An arginine on an exposed strand marks this site on a cupin type-2 domain-containing protein. Hydrophobic side chains lie beside it, with proline-bearing loops nearby. The starting minibinder laid two helices and an N-terminal loop across this surface.

Target: MSIRTPRHLLFAGLALAFSLPALAHDESGEHEKITPLQEHALADVPGKKGLMVEVSYKPGQVSIPHLHQGAVFAYVLEGAVVSQLQGQQPVTYKAGDSWYEPANTPHLVSRNASESKPAKLLVWLLLDEKAPPLVPLKQ

Starting binder: VDELPITDRELRMLAGMEPLMRRLQENPGDEEAQRAMRALMKAYRRYLRREAAERAAEEAARQ

Co-folded model of the target and the binder:
Amino acid sequence: MSIRTPRHLLFAGLALAFSLPALAHDESGEHEKITPLQEHALADVPGKKGLMVEVSYKPGQVSIPHLHQGAVFAYVLEGAVVSQLQGQQPVTYKAGDSWYEPANTPHLVSRNASESKPAKLLVWLLLDEKAPPLVPLKQ
Amino acid sequence: VDELPITDRELRMLAGMEPLMRRLQENPGDEEAQRAMRALMKAYRRYLRREAAERAAEEAARQ
């Protein structure tokens, strides 16, 4: 009687991890893990690509400040994160919540709201085909 | 309960980051802004860890 855990194809998502060379490169220590899920040139939106990623935060993890050169939609899959875009107040988003980031809007903070539980996001980005997934602030 | 609330101190640290982020968006090679942001991020991470430890200690003391 084995429950066939539905073949999540979790490994298929990991196969795309190598397509984001700029992700999480950081000399200061551990950072959130960015796992590519889908990346497609969009024939009906010339010059653009859609990029879908999963972002995992370890307990207590804090992103580096960054921006994206395209629109971003984020959805909280698990746990809670504190997020602040420049010009806005920080907000705690919990599982089931979502937010929008206009292109080129600085993302000052994105941190796990918990020091003891992980958090996870599903993130969709509409980018120029040659744009990197994010532009980190060097620190 | 388990989540760290957004405190006034956190708000002040984030407000300090905002002008630095704007400078770096306009000029990514601004070395003064890079150093200031790195220092502020280090202090911010330290604050979050201390805050979490204090809340955990308070929770343990109540049990």

All structures were computed, and each change in binding reflects a model's assessment of the interface rather than a measurement. Each mutant was made from the incumbent, the best design so far, and compared with it. Edited positions belong to the binder, and the residues they contact belong to the target.

## Mutant 1

Leu4Tyr/Glu18Leu changed a loop residue whose backbone hydrogen-bonded to Ala113, and a first-helix glutamate that touched Leu108 and hydrogen-bonded with Gln86 and Gly87. Predicted binding was far weaker, and the model could not place the binder reliably. Losing the glutamate's polar side chain may have mattered, but the tyrosine could also have been responsible.

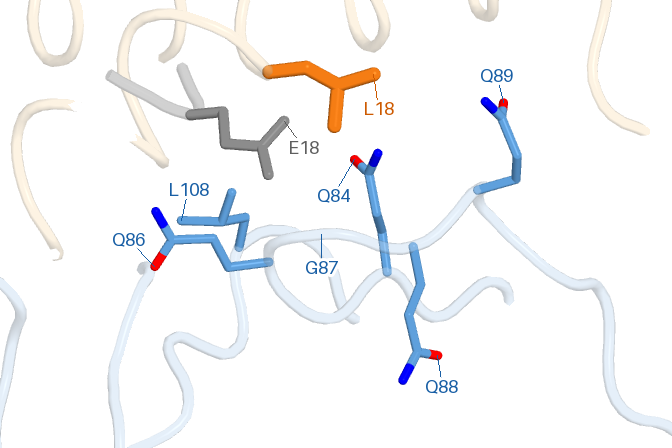
Glu18Leu near the target's Gln86, Gly87 and Leu108, with the old side chain gray, the new one orange and target residues blue. Here and below, any dashes link polar atoms that lie close in one sampled model; the text goes by what most predictions agree on, which may be fewer bonds.

## Mutant 2

Leu14Ile/Leu48Ile altered one leucine resting against Gln84, Pro90 and Val109, and another, on the second helix, against Arg111. Predicted binding hardly changed, so the incumbent stayed. Ile14 kept the same partners, while Ile48 added Gly60 and Val62. Preserving size and hydrophobicity probably made the swaps tolerable.

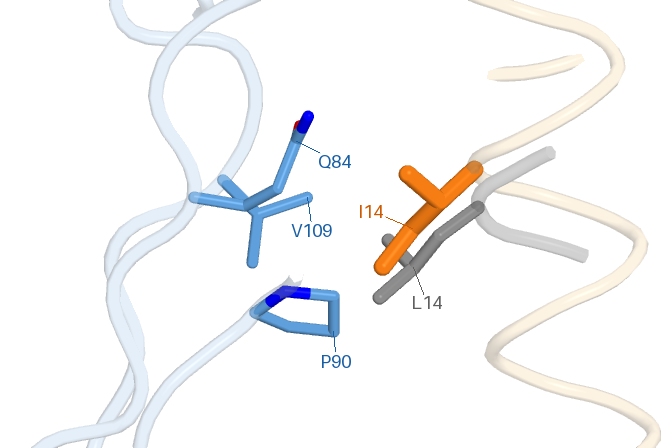
Leu14Ile with the target's Gln84, Pro90 and Val109.

## Mutant 3

Leu14Phe put an aromatic ring against the same Gln84, Pro90 and Val109 patch. This mutant was predicted to bind much more weakly. Phe14 retained all three partners, so the contacts alone did not explain the loss; the ring may have been too bulky.

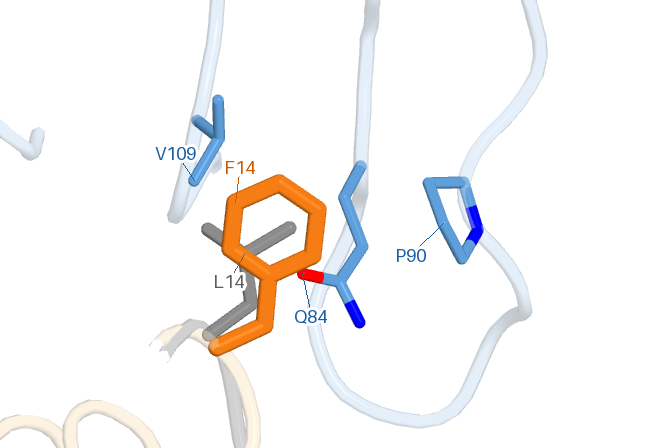
Leu14Phe with the target's Gln84, Pro90 and Val109.

## Mutant 4

Arg22Asp reversed the charge of a first-helix residue that only grazed Gln86. The model predicted tighter binding, and this became the incumbent. Asp22 hydrogen-bonded to Gln86, and the binder's Glu18 gained a bond to Gln84. A short carboxylate apparently suited the glutamine's amide better than a long, flexible arginine.

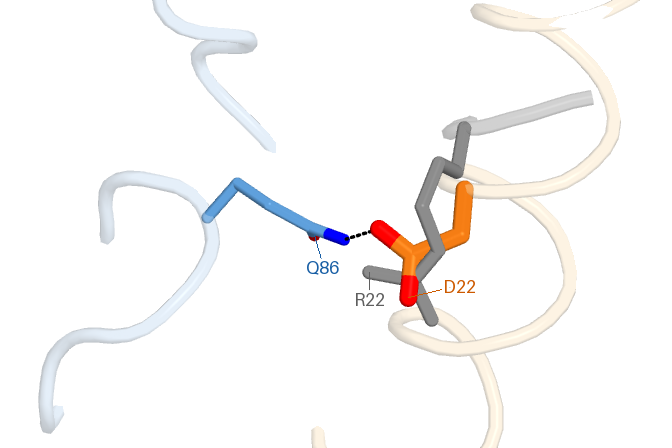
Arg22Asp beside the target's Gln86.

## Mutant 5

Met21Val/Gln25Met edited neighboring turns of the first helix. Met21 had touched Pro65, Gln86, Pro106, Leu108 and Leu137, while Gln25 lay against Pro106. The pair was predicted to bind more tightly and was carried forward. Val21 gave up only Pro65, and Met25 reached Leu67 as well as Pro106. Both plausibly suited this hydrophobic patch, though their contributions could not be separated.

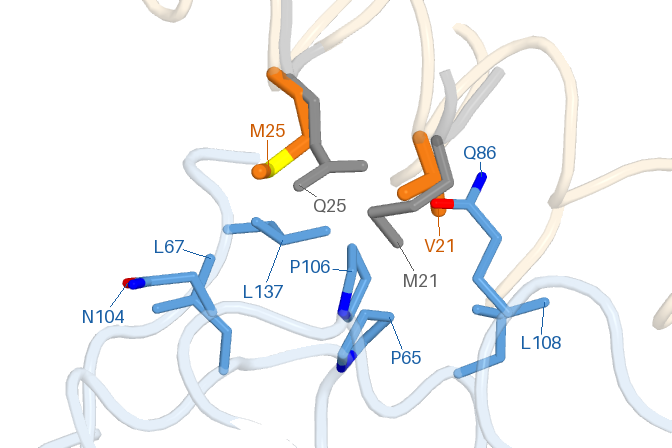
Met21Val/Gln25Met among the target's Pro65, Leu67, Pro106, Leu108 and Leu137.

## Mutant 6

Leu14Ser/Arg45Lys shrank the leucine against Gln84, Pro90 and Val109, and replaced a second-helix arginine that brushed Asp26, Val62, Ser63 and Ile64. Predicted binding tightened, making this the incumbent. Ser14 traded nonpolar contacts for a hydrogen bond to Gln84, which lost its bond to the binder's Glu18, and Lys45 settled against Val62. Either new contact might have supplied the gain.

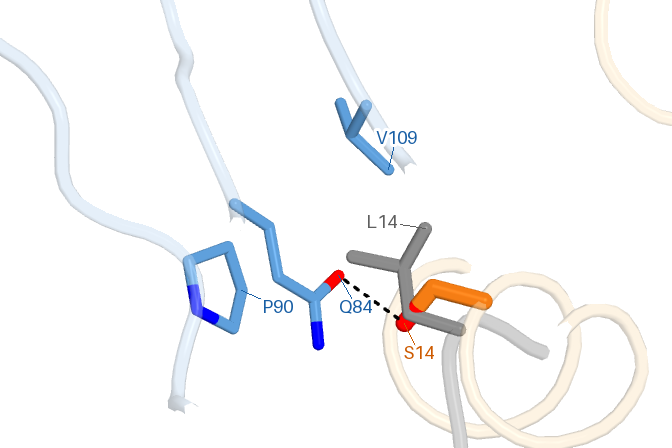
Leu14Ser with the target's Gln84, Pro90 and Val109.

## Mutant 7

Glu10Gln/Arg49Tyr neutralized the first-helix partner in a salt bridge with Arg111 and replaced an arginine in marginal contact with Glu115. The mutant was predicted to bind far more weakly. Gln10 still hydrogen-bonded to Arg111, while Tyr49 found no lasting partner. A neutral amide was probably a poor substitute for a charge pair, although Arg49's lost charge could also have counted.

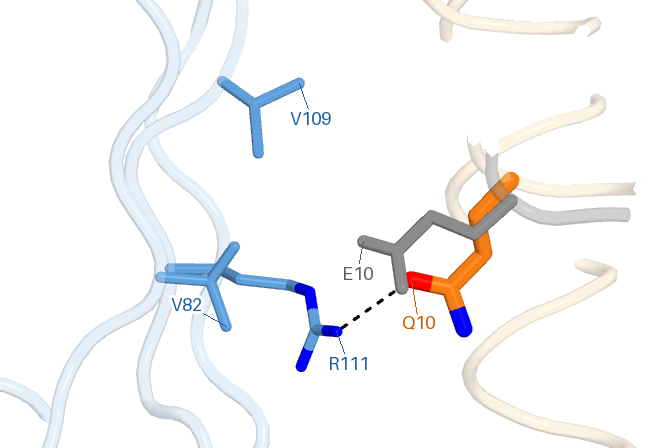
Glu10Gln near the target's Val82, Val109 and Arg111.

## Mutant 8

Glu3Arg/Arg38Ile changed a loop glutamate that touched Ala80 and Ala113 and formed a salt bridge with Lys94, plus a second-helix arginine bonded to the Gln139 backbone. Predicted binding weakened sharply. Arg3 kept only the alanine contacts, and Ile38 merely skimmed Lys138. Two polar links had gone, and Arg3 may also have repelled Lys94.

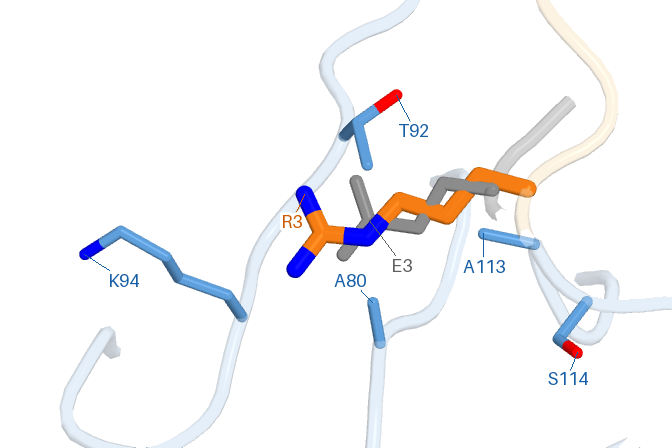
Glu3Arg near the target's Ala80, Lys94 and Ala113.

## Mutant 9

Pro28Gly/Leu48Arg replaced the proline between the helices, scarcely in contact with Lys138, and the leucine against Arg111. Much weaker binding was predicted, with no dependable placement of the binder. Two arginines may have repelled each other, or glycine may have loosened the turn.

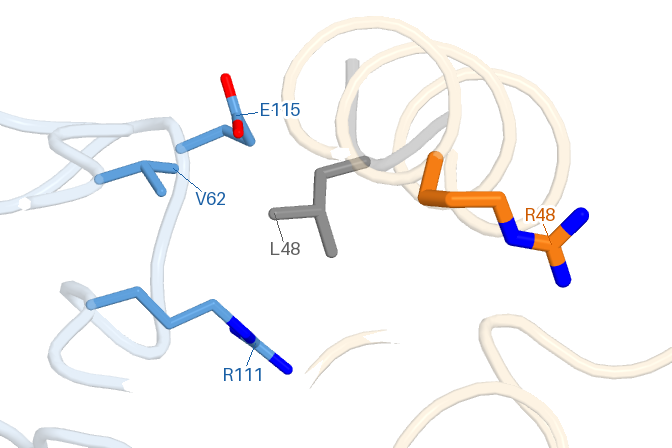
Leu48Arg, laid onto the earlier design's pose, near the target's Val62, Arg111 and Glu115.

## Mutant 10

Leu4Ile/Ser14Leu edited the loop residue whose backbone bonded to Arg111 and Ala113, and restored leucine where serine bonded to Gln84. Predicted binding was about equal, and the incumbent remained. Ile4 preserved both backbone bonds, and Leu14 again met Gln84, Pro90 and Val109. This suggested that serine was not essential at position 14.

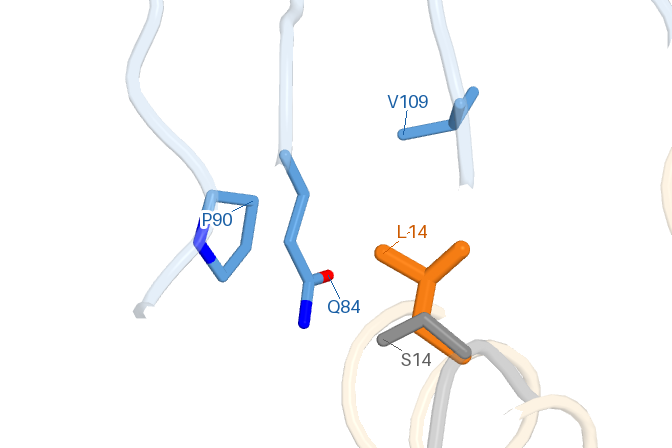
Ser14Leu with the target's Gln84, Pro90 and Val109.

## Mutant 11

Val21His introduced a polar ring where valine nestled against Pro106, Leu108 and Leu137. The result was predicted to bind much more weakly. His21 added Pro65, but the binder's Met17, Glu18 and Met25 each lost a contact. Since methionine had also fitted here, the ring's polarity or rigidity seemed a likelier problem than size alone.

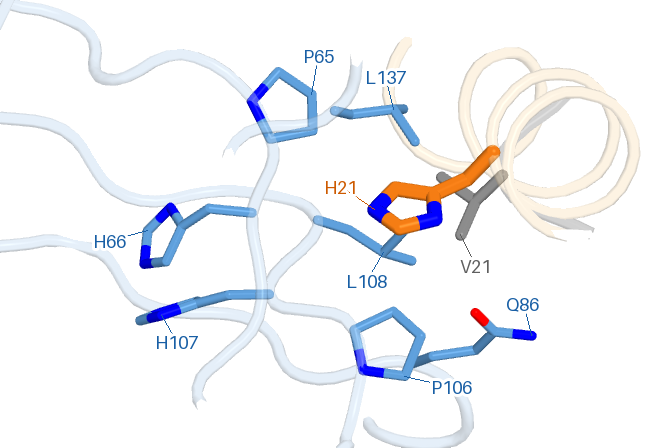
Val21His among the target's Pro65, Pro106, Leu108 and Leu137.

## Mutant 12

Gln34Met/Ala43Ser changed two second-helix residues, one against Lys138 and Gln139 and one without a regular partner. Binding was predicted to weaken. Met34 kept both contacts and Ser43 made none, but the binder's Met37 and Arg38 no longer lay against Gln139. The cause was unclear, though serine generally favors helices less than alanine does.

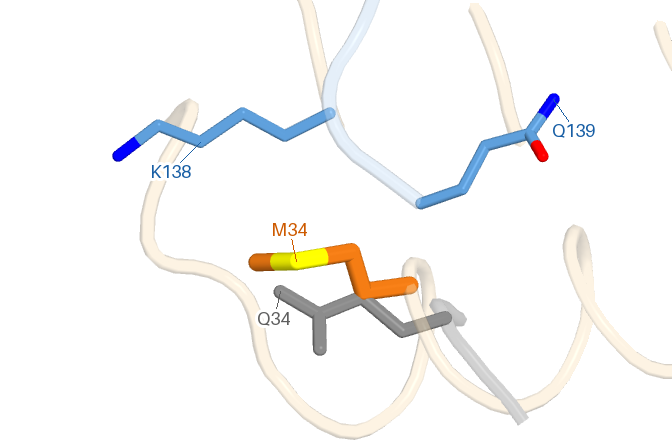
Gln34Met beside the target's Lys138 and Gln139.

## Mutant 13

Lys45Glu/Ala52Ile reversed a charge next to Val62 and enlarged a second-helix residue against Glu115. The model predicted far weaker binding. Glu45 only brushed His31 and Val62, Ile52 added Pro59, and the binder's Glu3 lost its salt bridge with Lys94. The isoleucine may have displaced the N-terminal loop, or the new charge may have been unwelcome near the target's Glu30.

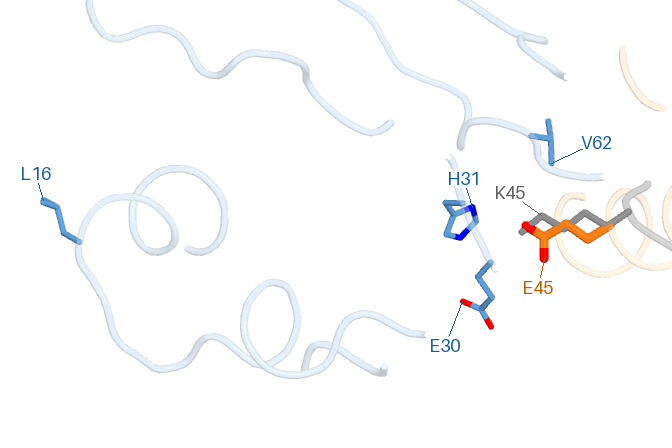
Lys45Glu near the target's Glu30, His31 and Val62.

## Mutant 14

Glu3Arg/Leu48Phe reversed the charge paired with Lys94 and enlarged the leucine against Arg111. Predicted binding fell steeply. Phe48 kept Arg111 and added Val62, whereas Arg3 touched only Ala80 and Ala113. The broken salt bridge, shared with mutant 8, was the likelier cause.

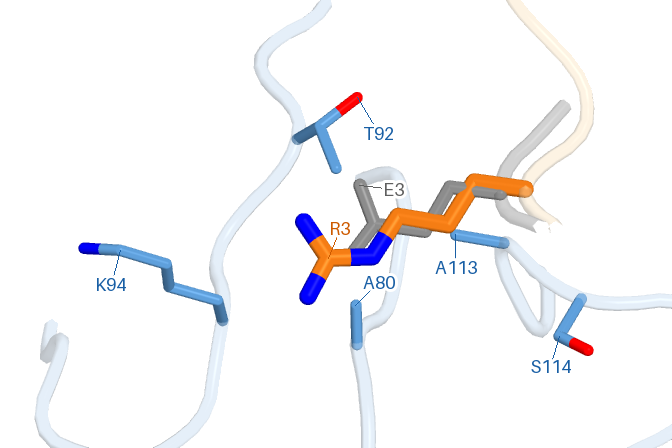
Glu3Arg with the target's Ala80, Lys94 and Ala113.

## Mutant 15

Glu3Ser/Leu11Phe replaced Lys94's partner with a small neutral residue and enlarged a first-helix leucine against Pro90. This pair was predicted to bind more weakly. Ser3 hardly reached Ala80 and Ala113, Phe11 added Gln89, and the binder's Asp2 formed a salt bridge with Lys117. That bridge, or the absence of repulsion, may explain why the loss was milder than with Arg3.

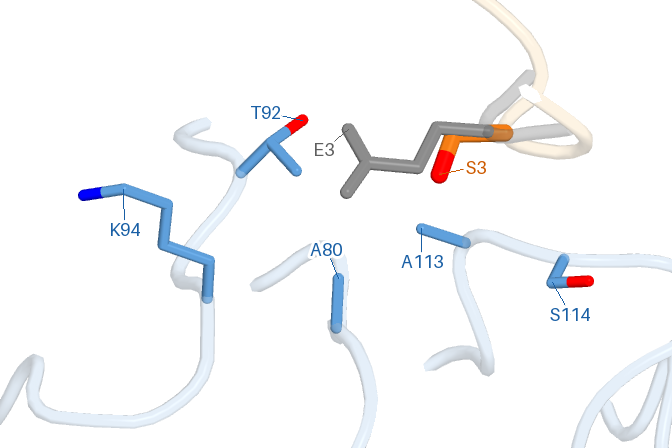
Glu3Ser near the target's Ala80, Lys94 and Ala113.

## Mutant 16

Met41Arg/Tyr44Phe changed second-helix residues lying against Pro65 and Val62, respectively. Weaker binding was predicted. Arg41 left Pro65 to form a salt bridge with Glu30 and hydrogen bonds to the Val62 and Ser63 backbone, while Phe44 added Val109 and Arg111. These gains perhaps failed to repay the uncovering of Pro65, which the binder's Met37 also left.

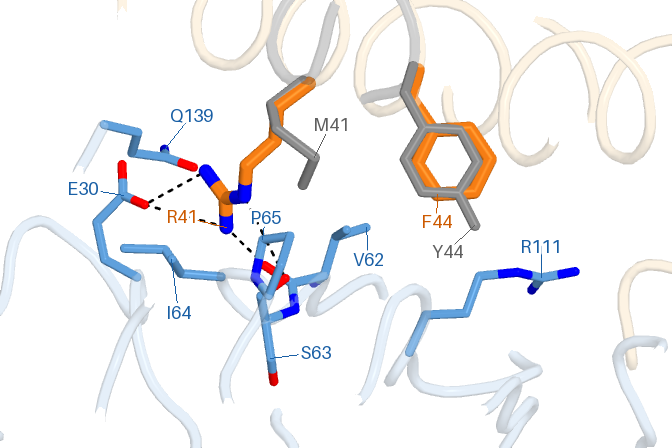
Met41Arg/Tyr44Phe with the target's Glu30, Val62, Ser63, Pro65 and Arg111.

## Mutant 17

Ala52Ser added a hydroxyl to the residue against Glu115. Predicted binding was essentially unchanged, and the edit was not kept. Ser52 made the same contact without a new hydrogen bond, suggesting that either small side chain would serve.

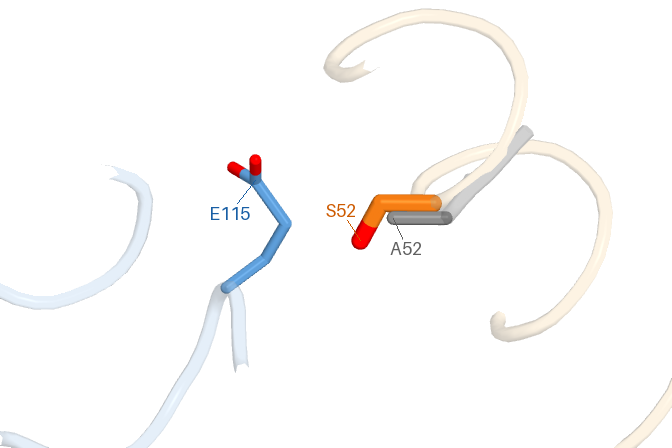
Ala52Ser beside the target's Glu115.

## Mutant 18

Leu11Met swapped the leucine on Pro90 for an unbranched side chain. The mutant was predicted to bind about as tightly as the incumbent, which stayed. Met11 still covered Pro90, presumably offering a similar nonpolar surface.

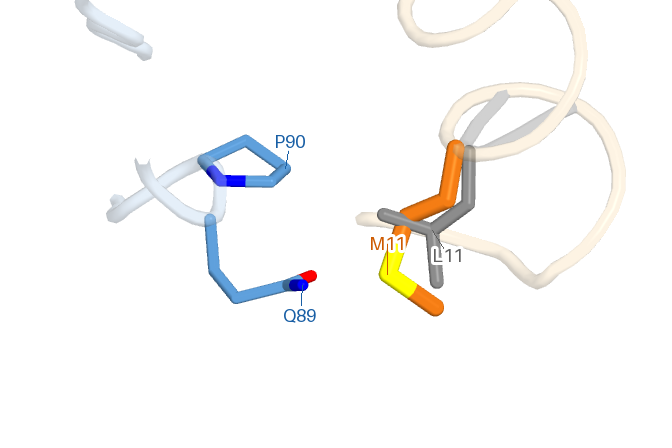
Leu11Met near the target's Gln89 and Pro90.

## Mutant 19

Met25Trp/Met37Phe made two methionines aromatic, one against Leu67 and Pro106 and the other, on the second helix, against Pro65 and Gln139. Predicted binding held level, and neither edit was adopted. Trp25 added His66, Val135, Pro136 and Leu137, and Phe37 also reached Leu137. Contacts lost by the binder's Met17, Val21 and Gln34 may have offset the wider coverage.

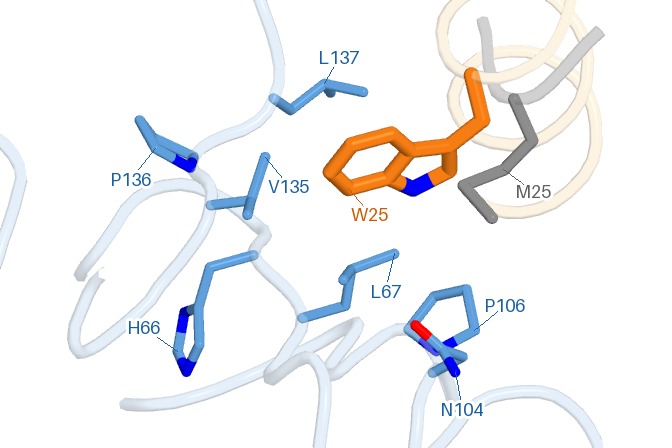
Met25Trp near the target's His66, Leu67, Pro106, Val135, Pro136 and Leu137.

## What the target wants

The best design was mutant 6, carrying Leu14Ser/Met21Val/Arg22Asp/Gln25Met/Arg45Lys. It was predicted to bind far more tightly than the start, with a confidently modelled interface.

Final binder: VDELPITDRELRMSAGMEPLVDRLMENPGDEEAQRAMRALMKAYKRYLRREAAERAAEEAARQ

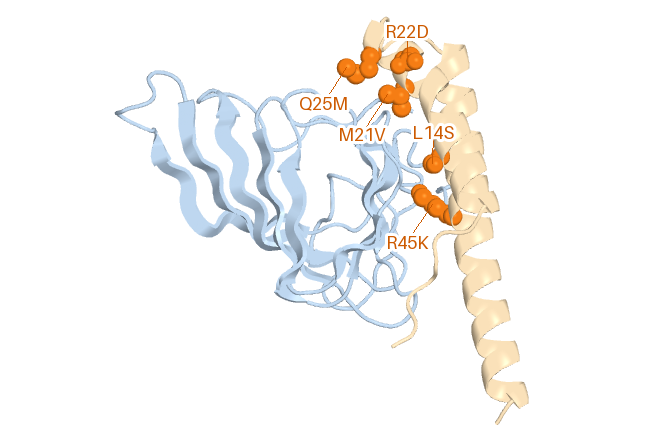
The final complex, with the target pale blue, the binder pale orange and side chains that differ from the start as orange spheres.

The predictions favored acidic binder residues facing the target's donors: Glu3 for Lys94, Glu10 for Arg111, and Glu18 and Asp22 around Gln86. Only Asp22 was tested alone, so the others rested on paired edits. Leucine or isoleucine at binder position 4 preserved the backbone bonds to the target's strand edge and adjoining loop.

Nonpolar residues suited the target's prolines: the binder's Leu11 or Met11 on Pro90, Val21 and Met25 around Pro106, and Met41 on Pro65. Binder position 14 accepted serine, leucine or isoleucine, position 48 leucine or isoleucine, and position 52 alanine or serine. The best design also used Lys45 against the target's Val62 and Arg38 against its Gln139.

The predictions argued most clearly against phenylalanine at binder position 14 and histidine at 21. Less directly, they disfavored positive charge facing the target's Lys94 or Arg111 and negative charge at binder position 45. Extra contacts alone did not ensure tighter predicted binding, especially when established ones were lost.